The target is a tyrosine specific protein phosphatases domain-containing protein from Aureimonas.

Target sequence: MRLAMHLKRLAYAAPLLAGLGFLGVQQWTGNIHTVIEHRLYRSGTLGPTEFESLLQKEGIRTVINLRGPHVGTPWYDEERAVAERRGAHLVDLSWSAGRALNDDMVAAFYKAVENAEGPILIHCMSGSDRTGLAVALYMAKFAGAGELAAEEQLSIRYGHFAVPFLSRAYAMNETFERLEPSLGFYGS

Starting minibinder: QISSSQFFSNFIPLIRQYERMDNPDDDDDDDDDDDDGEGGRKKRAIHFFINALSLVKQLEQLDL

The predicted pose of the binder on its target:
Amino acid sequence: MRLAMHLKRLAYAAPLLAGLGFLGVQQWTGNIHTVIEHRLYRSGTLGPTEFESLLQKEGIRTVINLRGPHVGTPWYDEERAVAERRGAHLVDLSWSAGRALNDDMVAAFYKAVENAEGPILIHCMSGSDRTGLAVALYMAKFAGAGELAAEEQLSIRYGHFAVPFLSRAYAMNETFERLEPSLGFYGS
Amino acid sequence: QISSSQFFSNFIPLIRQYERMDNPDDDDDDDDDDDDGEGGRKKRAIHFFINALSLVKQLEQLDL
Repeated sequence: MRLAMHLKRLAYAAPLLAGLGFLGVQQWTGNIHTVIEHRLYRSGTLGPTEFESLLQKEGIRTVINLRGPHVGTPWYDEERAVAERRGAHLVDLSWSAGRALNDDMVAAFYKAVENAEGPILIHCMSGSDRTGLAVALYMAKFAGAGELAAEEQLSIRYGHFAVPFLSRAYAMNETFERLEPSLGFYGS
Repeated sequence: QISSSQFFSNFIPLIRQYERMDNPDDDDDDDDDDDDGEGGRKKRAIHFFINALSLVKQLEQLDL
């Protein structure tokens, strides 16, 4: 009985620890992922050394910042300085993870992508919610991905929780669902 | 020993802590620190690890 109780608790503890550990490591490392090799990368907000290393390593020519401009804050001033130093174009869009996008915000994002020189890095604060929506839209609109492949970008793999009453960031999922007909996805 | 209800009452705040890492400045009503960069991110990740380990340790006390 004592051994069986330990085995039962271990069977619950190991997956929980692995899942929570994975989420913590993503925040520790900046949630950096290759979405489409040589074309599209995603992350949270990086420090200047991490950011410059990523721009240089992947040859990133365009950075889409979904947090909007924050002139006078260390993270933004450093990001702008690094982008200028590396010859990357910085595009600032102001999204909220807790509010669905309106059509003007979506159009501005599509225009930013259409005008971008690749490769592109898209980021927000943690790289989970706003970045997940932006990358999902990129995949669906510009990369020819199917609905499921696009929606995977809004998943726990990237730290996005798609549970309406648990997660304020479900507004990102609601935005994608609203846009599905315009992306050619019917019946979802 | 703790109940399943007590365990989940500790689980939900941990998930909300994680989500706030991506949405803490939604309306930017307070700029009292510079922790939005790498140092702040890693500090918040450490606090998340500590709270996550505490939650997992509580499984030893879970009344099944």

All structures here are computed models, so every effect on binding is a prediction rather than a measurement.

The first mutant, Y18A/M21Q, alters the binder's first helix, where Tyr18 lies against target Leu23, Gln27, Gly159 and Phe161 and Met21 rests on target Gln27. It comes out behind the starting design in the prediction. Ala18 reaches only Leu23, the tyrosine's hydrogen bonds are gone, and Gln21 merely grazes the target. Losing a ring that bridges two target segments is a likely cost, although the substitutions are not tested separately.

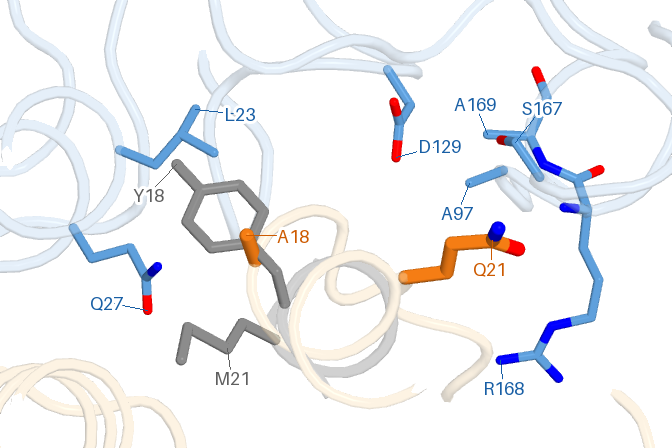
Y18A/M21Q near target Leu23, Gln27 and Asp129, with old side chains in gray, new ones in orange and target residues in blue. Here and below, any dashes link polar atoms that lie close in one sampled model; a bond that most other predictions lack is treated as absent in the text.

E19Y/N23I/D36E/L59M replaces Glu19, which hydrogen-bonds to target Ser167; Asn23, against target Ala97; Asp36, paired with target Arg67; and Leu59, on target Tyr12 and Ala13. The prediction puts it behind the current lead, still the starting design. The binder shifts, bringing Tyr19 onto target Phe161 and Val163 and Met59 onto target Arg9 and Ala13. Loss of the Ser167 bond and the Arg67 salt bridge may contribute.

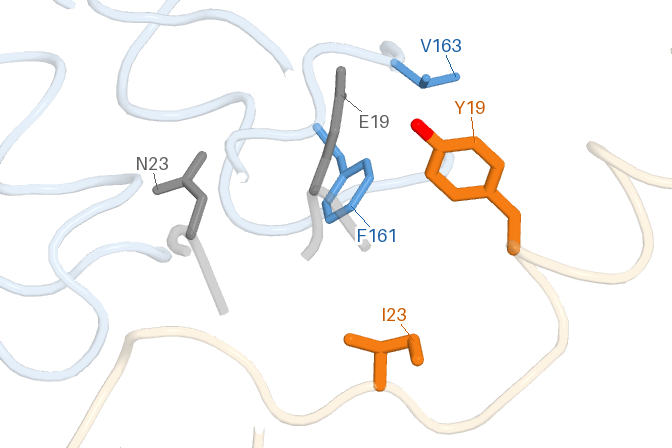
E19Y and N23I with target Phe161 and Val163, the old binder superimposed on the new pose.

I50K changes a residue in the binder's second helix that has no lasting contact with the target. This mutant also falls behind in the prediction. Lys50 makes no steady contact either, and small rearrangements elsewhere offer no clear explanation.

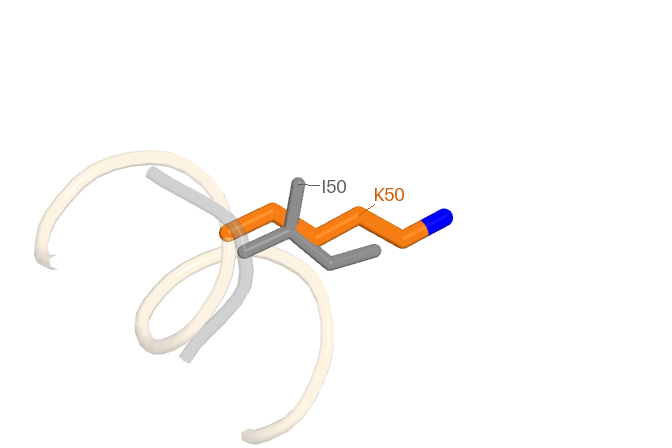
I50K, with no target residue near enough to be drawn.

In A45H/L59F, rings replace Ala45, which sits against target Gln27 and Trp28, and Leu59, which covers target Tyr12 and Ala13. The mutant comes out far behind in the prediction, with no reliable binding arrangement. Either larger side chain could crowd the fit between the second helix and the target.

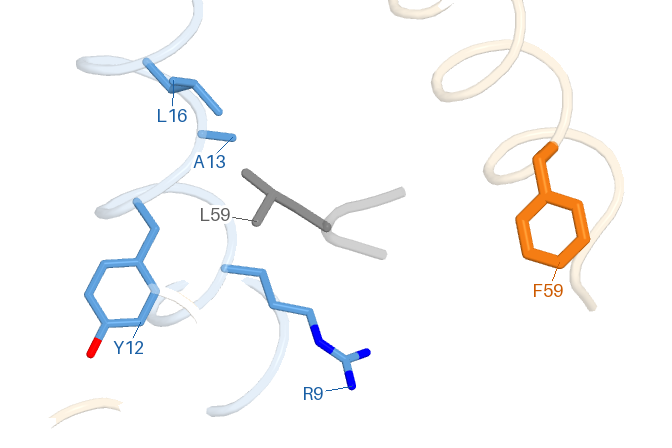
L59F placed on the earlier design's pose, near target Arg9, Tyr12, Ala13 and Leu16.

E19N shortens and neutralizes the glutamate that touches target Phe161 and hydrogen-bonds to target Ser167. In the prediction it is about level with the current lead, which stays in place. Asn19 keeps the Ser167 bond and adds one to the Phe161 backbone, suggesting that a neutral hydrogen-bonding group serves as well here as the charged one.

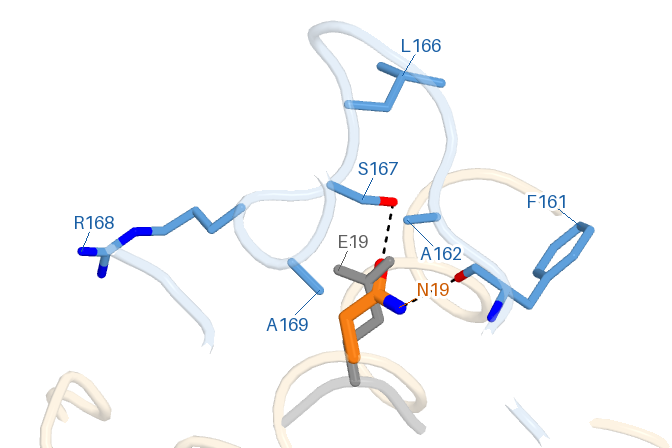
E19N beside target Phe161, Leu166 and Ser167.

D22E adds one methylene to Asp22, which hydrogen-bonds to the backbone of target Met125, Ser126 and Asp129 and forms a salt bridge with target Arg130. The predicted result is behind the current lead. Glu22 bonds only to Ser126, loses the salt bridge and remains near the negative Asp129. Because the charge is unchanged, the site probably selects for length, with aspartate placing its carboxylate where backbone amides and the arginine can both reach it.

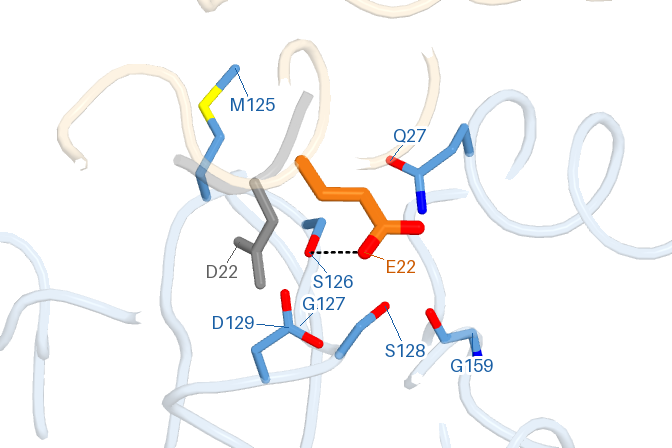
D22E among target Met125, Ser126, Gly127 and Asp129.

R16H/E19N/G37A/E60L combines the asparagine substitution with three others. Beforehand, binder Arg16 only brushes target Phe165 and Leu166, Gly37 skims target Trp75, and Glu60 bonds through its backbone to target Arg9. This mutant comes out ahead in the prediction and becomes the current lead, carrying all four substitutions forward. His16 settles on Leu166, Leu60 adds packing against target Arg9 and Ala13, Asn19 bonds as it did alone, and Ala37 remains peripheral. Since E19N alone makes little difference, the added packing is a plausible source of the gain.

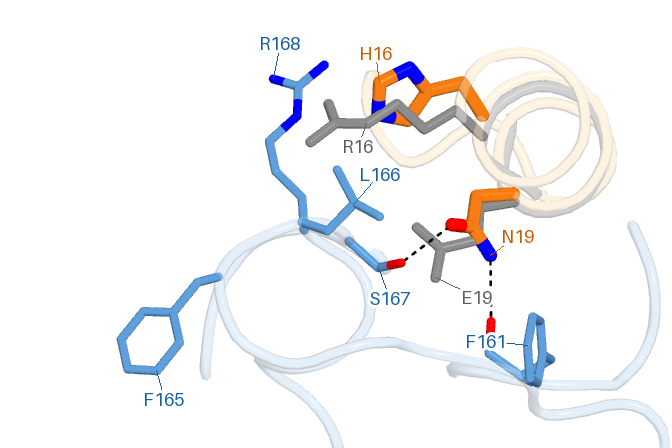
E19N and R16H near target Phe161, Phe165, Leu166 and Ser167.

R41S truncates an arginine in the second helix that hydrogen-bonds to the backbone of target Gln27, Trp28 and Thr45 and pairs with target Glu50. This single change leaves the mutant far behind in the prediction, and the model finds no dependable pose. Serine has neither the reach nor the charge to join these partners, so Arg41 appears to be an anchor.

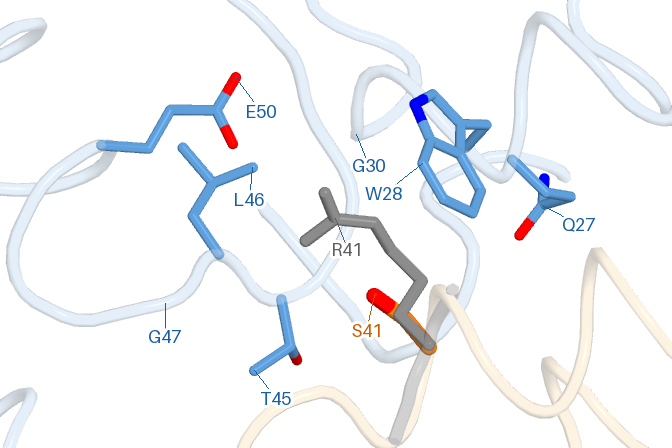
R41S with target Gln27, Trp28, Thr45 and Glu50.

F11E/D26S/R44K/F49D alters one well-packed residue, Phe49, which covers target Gly21, Gly24 and Val25. Binder Phe11 and Arg44 only graze target Leu16 and Met125, respectively, and Asp26 has no stable partner. The prediction places the mutant far behind, without a trustworthy pose. A charged aspartate on the nonpolar patch under Phe49 is the likeliest cause, though Glu11 could also disrupt hydrophobic packing.

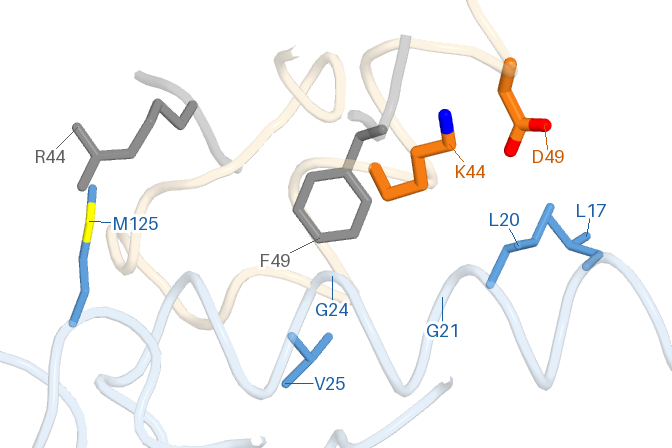
F49D and R44K overlaid on the earlier design's pose, with target Gly21, Gly24, Val25 and Met125.

P24D changes a proline in the binder's connecting loop that rests on target Ala97. It comes out ahead in the prediction and is kept in the current lead. Asp24 forms salt bridges with target Arg67 and Arg130 and lies against target Met125. The gain can be assigned to this one substitution, and probably reflects a second carboxylate, near binder Asp22, meeting an arginine-rich part of the target.

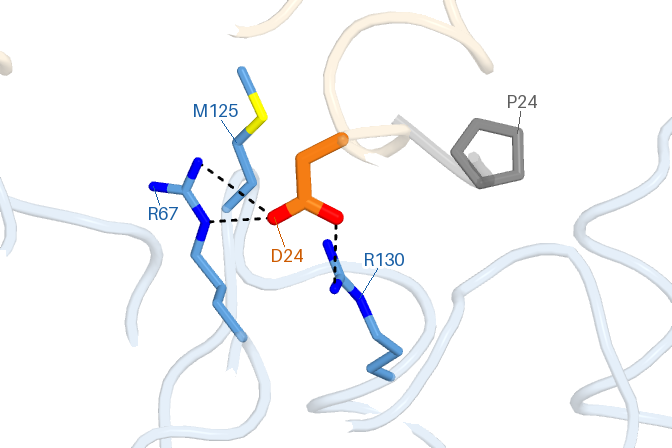
P24D with target Arg67, Met125 and Arg130, the old binder superimposed on the new pose.

H16R/N19D/F48Y/V56T touches both helices. In the current lead, His16 only brushes target Leu166, Asn19 bonds to target Phe161 and Ser167, Phe48 covers target Leu20, Leu23 and Gly24, and Val56 meets target Leu16 and Leu17. The mutant lands far behind in the prediction. Tyr48 retains only Gly24, Thr56 retains only Leu17, and Asp19 bonds instead to the backbone of target Arg168 and Ala169. The new hydroxyls at 48 and 56 probably suit the leucine-rich surface poorly, but their share of the loss is unresolved.

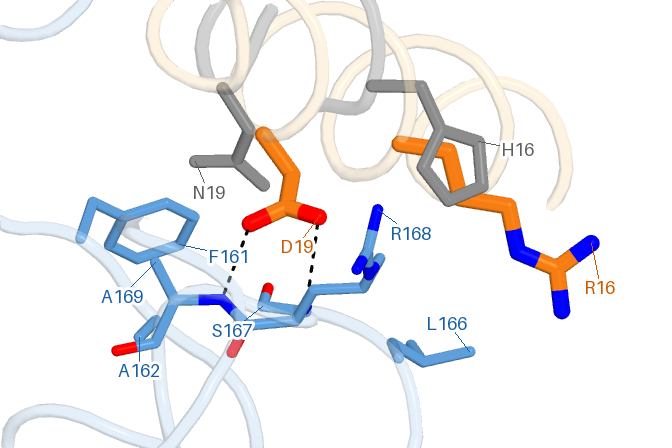
N19D and H16R near target Phe161, Leu166, Ser167 and Arg168.

Y18S/D30Q/F48M/L62Q removes two aromatic rings: Tyr18, spanning target Leu23, Gln27, Gly159 and Phe161, and Phe48, on target Leu20, Leu23 and Gly24. Binder Asp30 has no lasting contact, and Leu62 bonds through its backbone to target Arg9. Far behind in the prediction, this mutant has no well-defined pose. Both rings meet Leu23, so losing them together may hollow out the center of the interface.

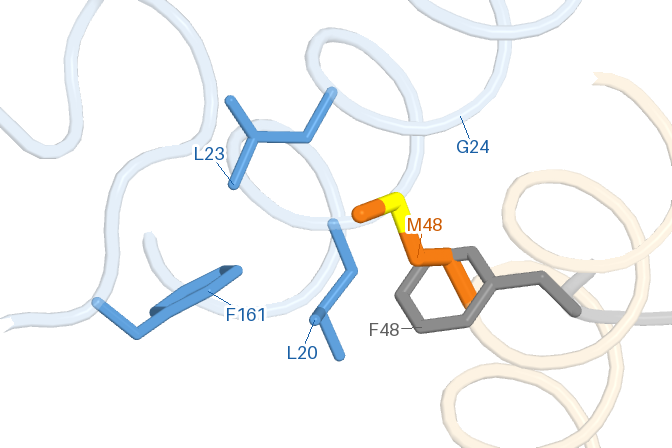
F48M with target Leu20, Leu23, Gly24 and Phe161.

L14F/M21A/N23D/A45V replaces Leu14, on target Leu20; Met21, on target Gln27; Asn23, loosely near target Met125 and Arg168; and Ala45, against target Gln27 and Trp28. It comes out behind in the prediction. Phe14 keeps Leu20, Asp23 gains a salt bridge to Arg168, and Val45 also reaches target Gly24. However, Ala21 leaves Gln27, and binder Tyr18 loses its hold on that residue too. Disturbance around Gln27 may outweigh the new contacts.

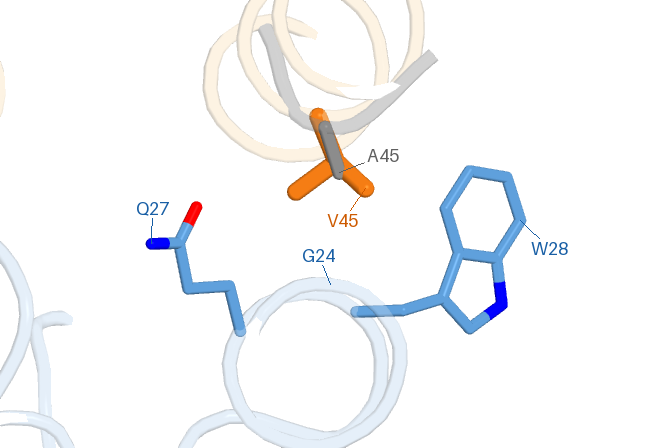
A45V against target Gly24, Gln27 and Trp28.

D22R/D29E/I46T/L60I reverses the charge of Asp22, the partner of target Arg130 and the adjacent backbone. It also changes Asp29, which has no steady contact; Ile46, on target Trp28; and Leu60, on target Arg9 and Ala13. The prediction has it behind the current lead. Arg22 pairs with target Asp129 but gives up Arg130, Thr46 hardly reaches Trp28, and Ile60 moves from Arg9 to target Leu10. As with D22E, losing the aspartate's network is a likely cost, here alongside weaker packing.

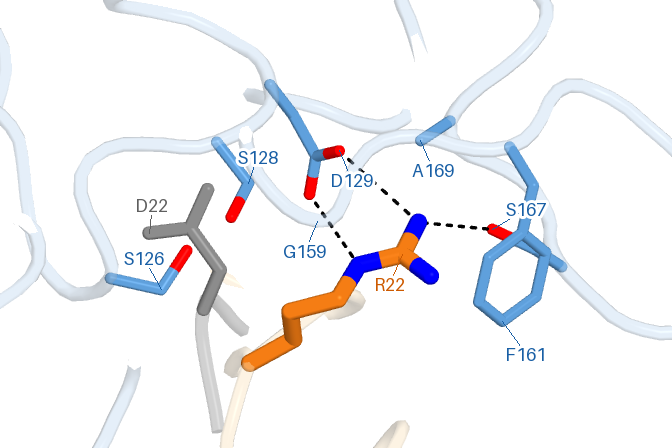
D22R near target Ser126, Asp129, Phe161 and Ser167.

N19Y/D25S replaces Asn19, which bonds to target Phe161 and Ser167, and Asp25, which bonds to target Ser96 and pairs with target Arg99. This mutant comes out far behind in the prediction. Tyr19 merely leans on Ser167, and Ser25 scarcely reaches Arg99. Both positions lose specific polar interactions, and either loss could explain the result.

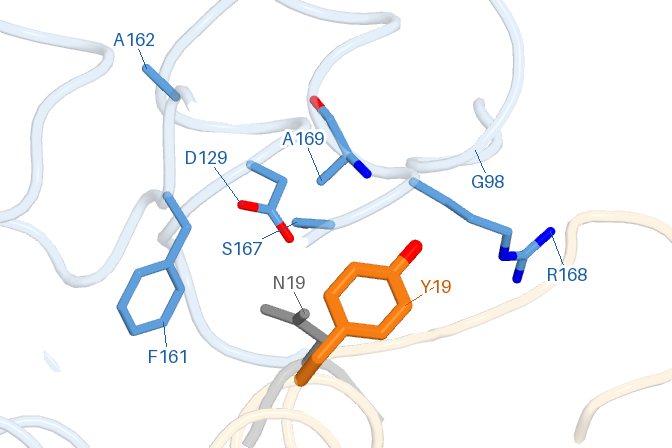
N19Y with target Phe161, Ser167 and Arg168.

I12T/L59Q puts polar side chains in place of Ile12, which grazes target Leu166, and Leu59, which lies on target Tyr12, Ala13 and Leu16. In the prediction it ends up behind. Thr12 now meets Leu166, but Gln59 makes no steady contact, and binder Leu62 loses its bond to target Arg9. The end of the second helix probably needs a hydrophobic residue at 59 to stay seated.

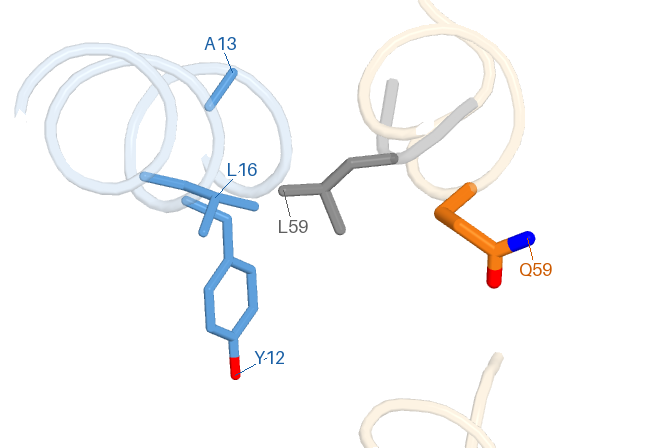
L59Q beside target Tyr12, Ala13 and Leu16.

S4K/D36G changes Ser4, which has no stable target contact, and Asp36, which by now only brushes target Pro48 and Glu78. The mutant comes out ahead in the prediction, and both substitutions enter the current lead. Neither new residue holds a steady contact, so the contacts do not account for the gain. Removing a negative charge near Glu78 or making the loop more flexible might help.

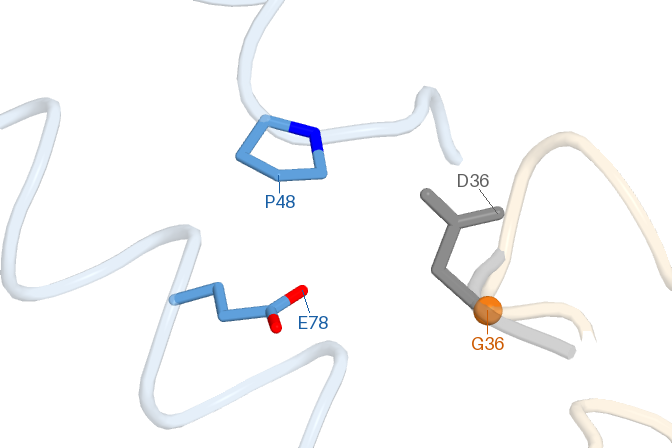
D36G near target Pro48 and Glu78.

F48L/L62Q replaces the ring on target Leu20, Leu23 and Gly24 with a branched side chain and alters Leu62, whose backbone bonds to target Arg9. The prediction leaves it far behind, with no credible pose. Leucine may not cover the surface as a flat ring does. Tyrosine and methionine at 48 also occur only in mutants that fare much worse, but none isolates the position, and L62Q accompanies both the methionine and the leucine.

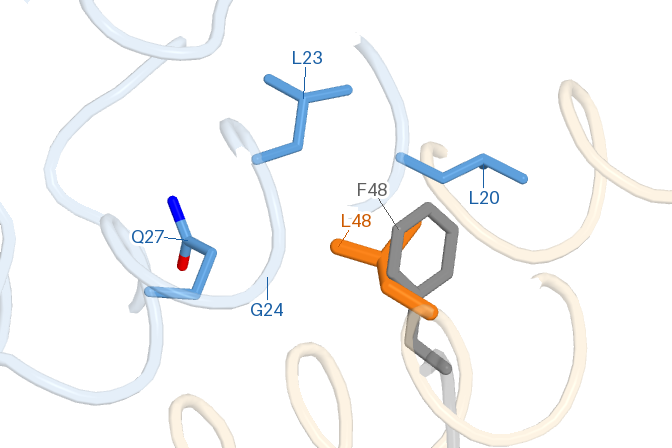
F48L with target Leu20, Leu23, Gly24 and Gln27.

The best design overall is S4K/R16H/E19N/P24D/D36G/G37A/E60L, which comes out far ahead of the starting design in the prediction and has a confidently modeled interface.

Final sequence: QISKSQFFSNFIPLIHQYNRMDNDDDDDDDDDDDDGAEGGRKKRAIHFFINALSLVKQLLQLDL

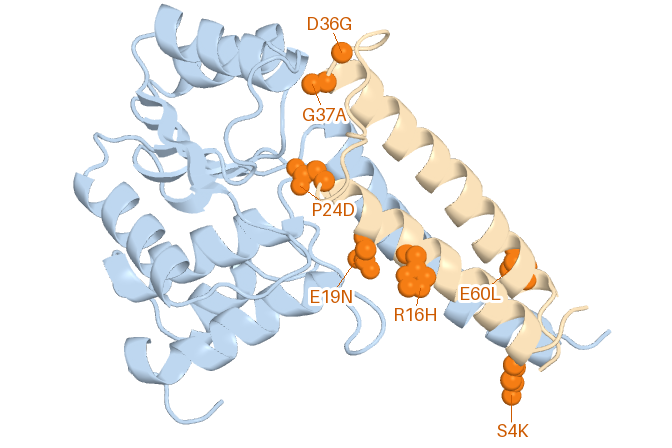
The final complex, with the target in pale blue, the binder in pale orange and side chains that differ from the start as orange spheres.

The predictions favor a binder that combines hydrophobic packing with precisely placed charges. Along the target helix from Arg9 to Trp28, they favor phenylalanine at binder positions 48 and 49, a small residue at 45, and aliphatic side chains at 46, 56, 59 and 60. Binder Tyr18 links that helix to target Gly159 and Phe161, while position 19 suits asparagine or glutamate, either of which bonds to target Ser167. These preferences rest largely on combined substitutions.

The clearest evidence comes from single substitutions at charged positions. Binder position 41 favors arginine, reaching target Glu50 and the nearby backbone. Position 22 favors the short carboxylate of aspartate at target Met125 to Arg130, and position 24 favors another aspartate between target Arg67 and Arg130. Binder Asp25 extends this pairing to target Arg99 and Arg168, although it is not tested alone. The predictions argue against lengthening Asp22 or shortening Arg41 and, less directly, against polar groups on the hydrophobic face, bulky residues at 45, and replacing the rings at 18, 48 and 49.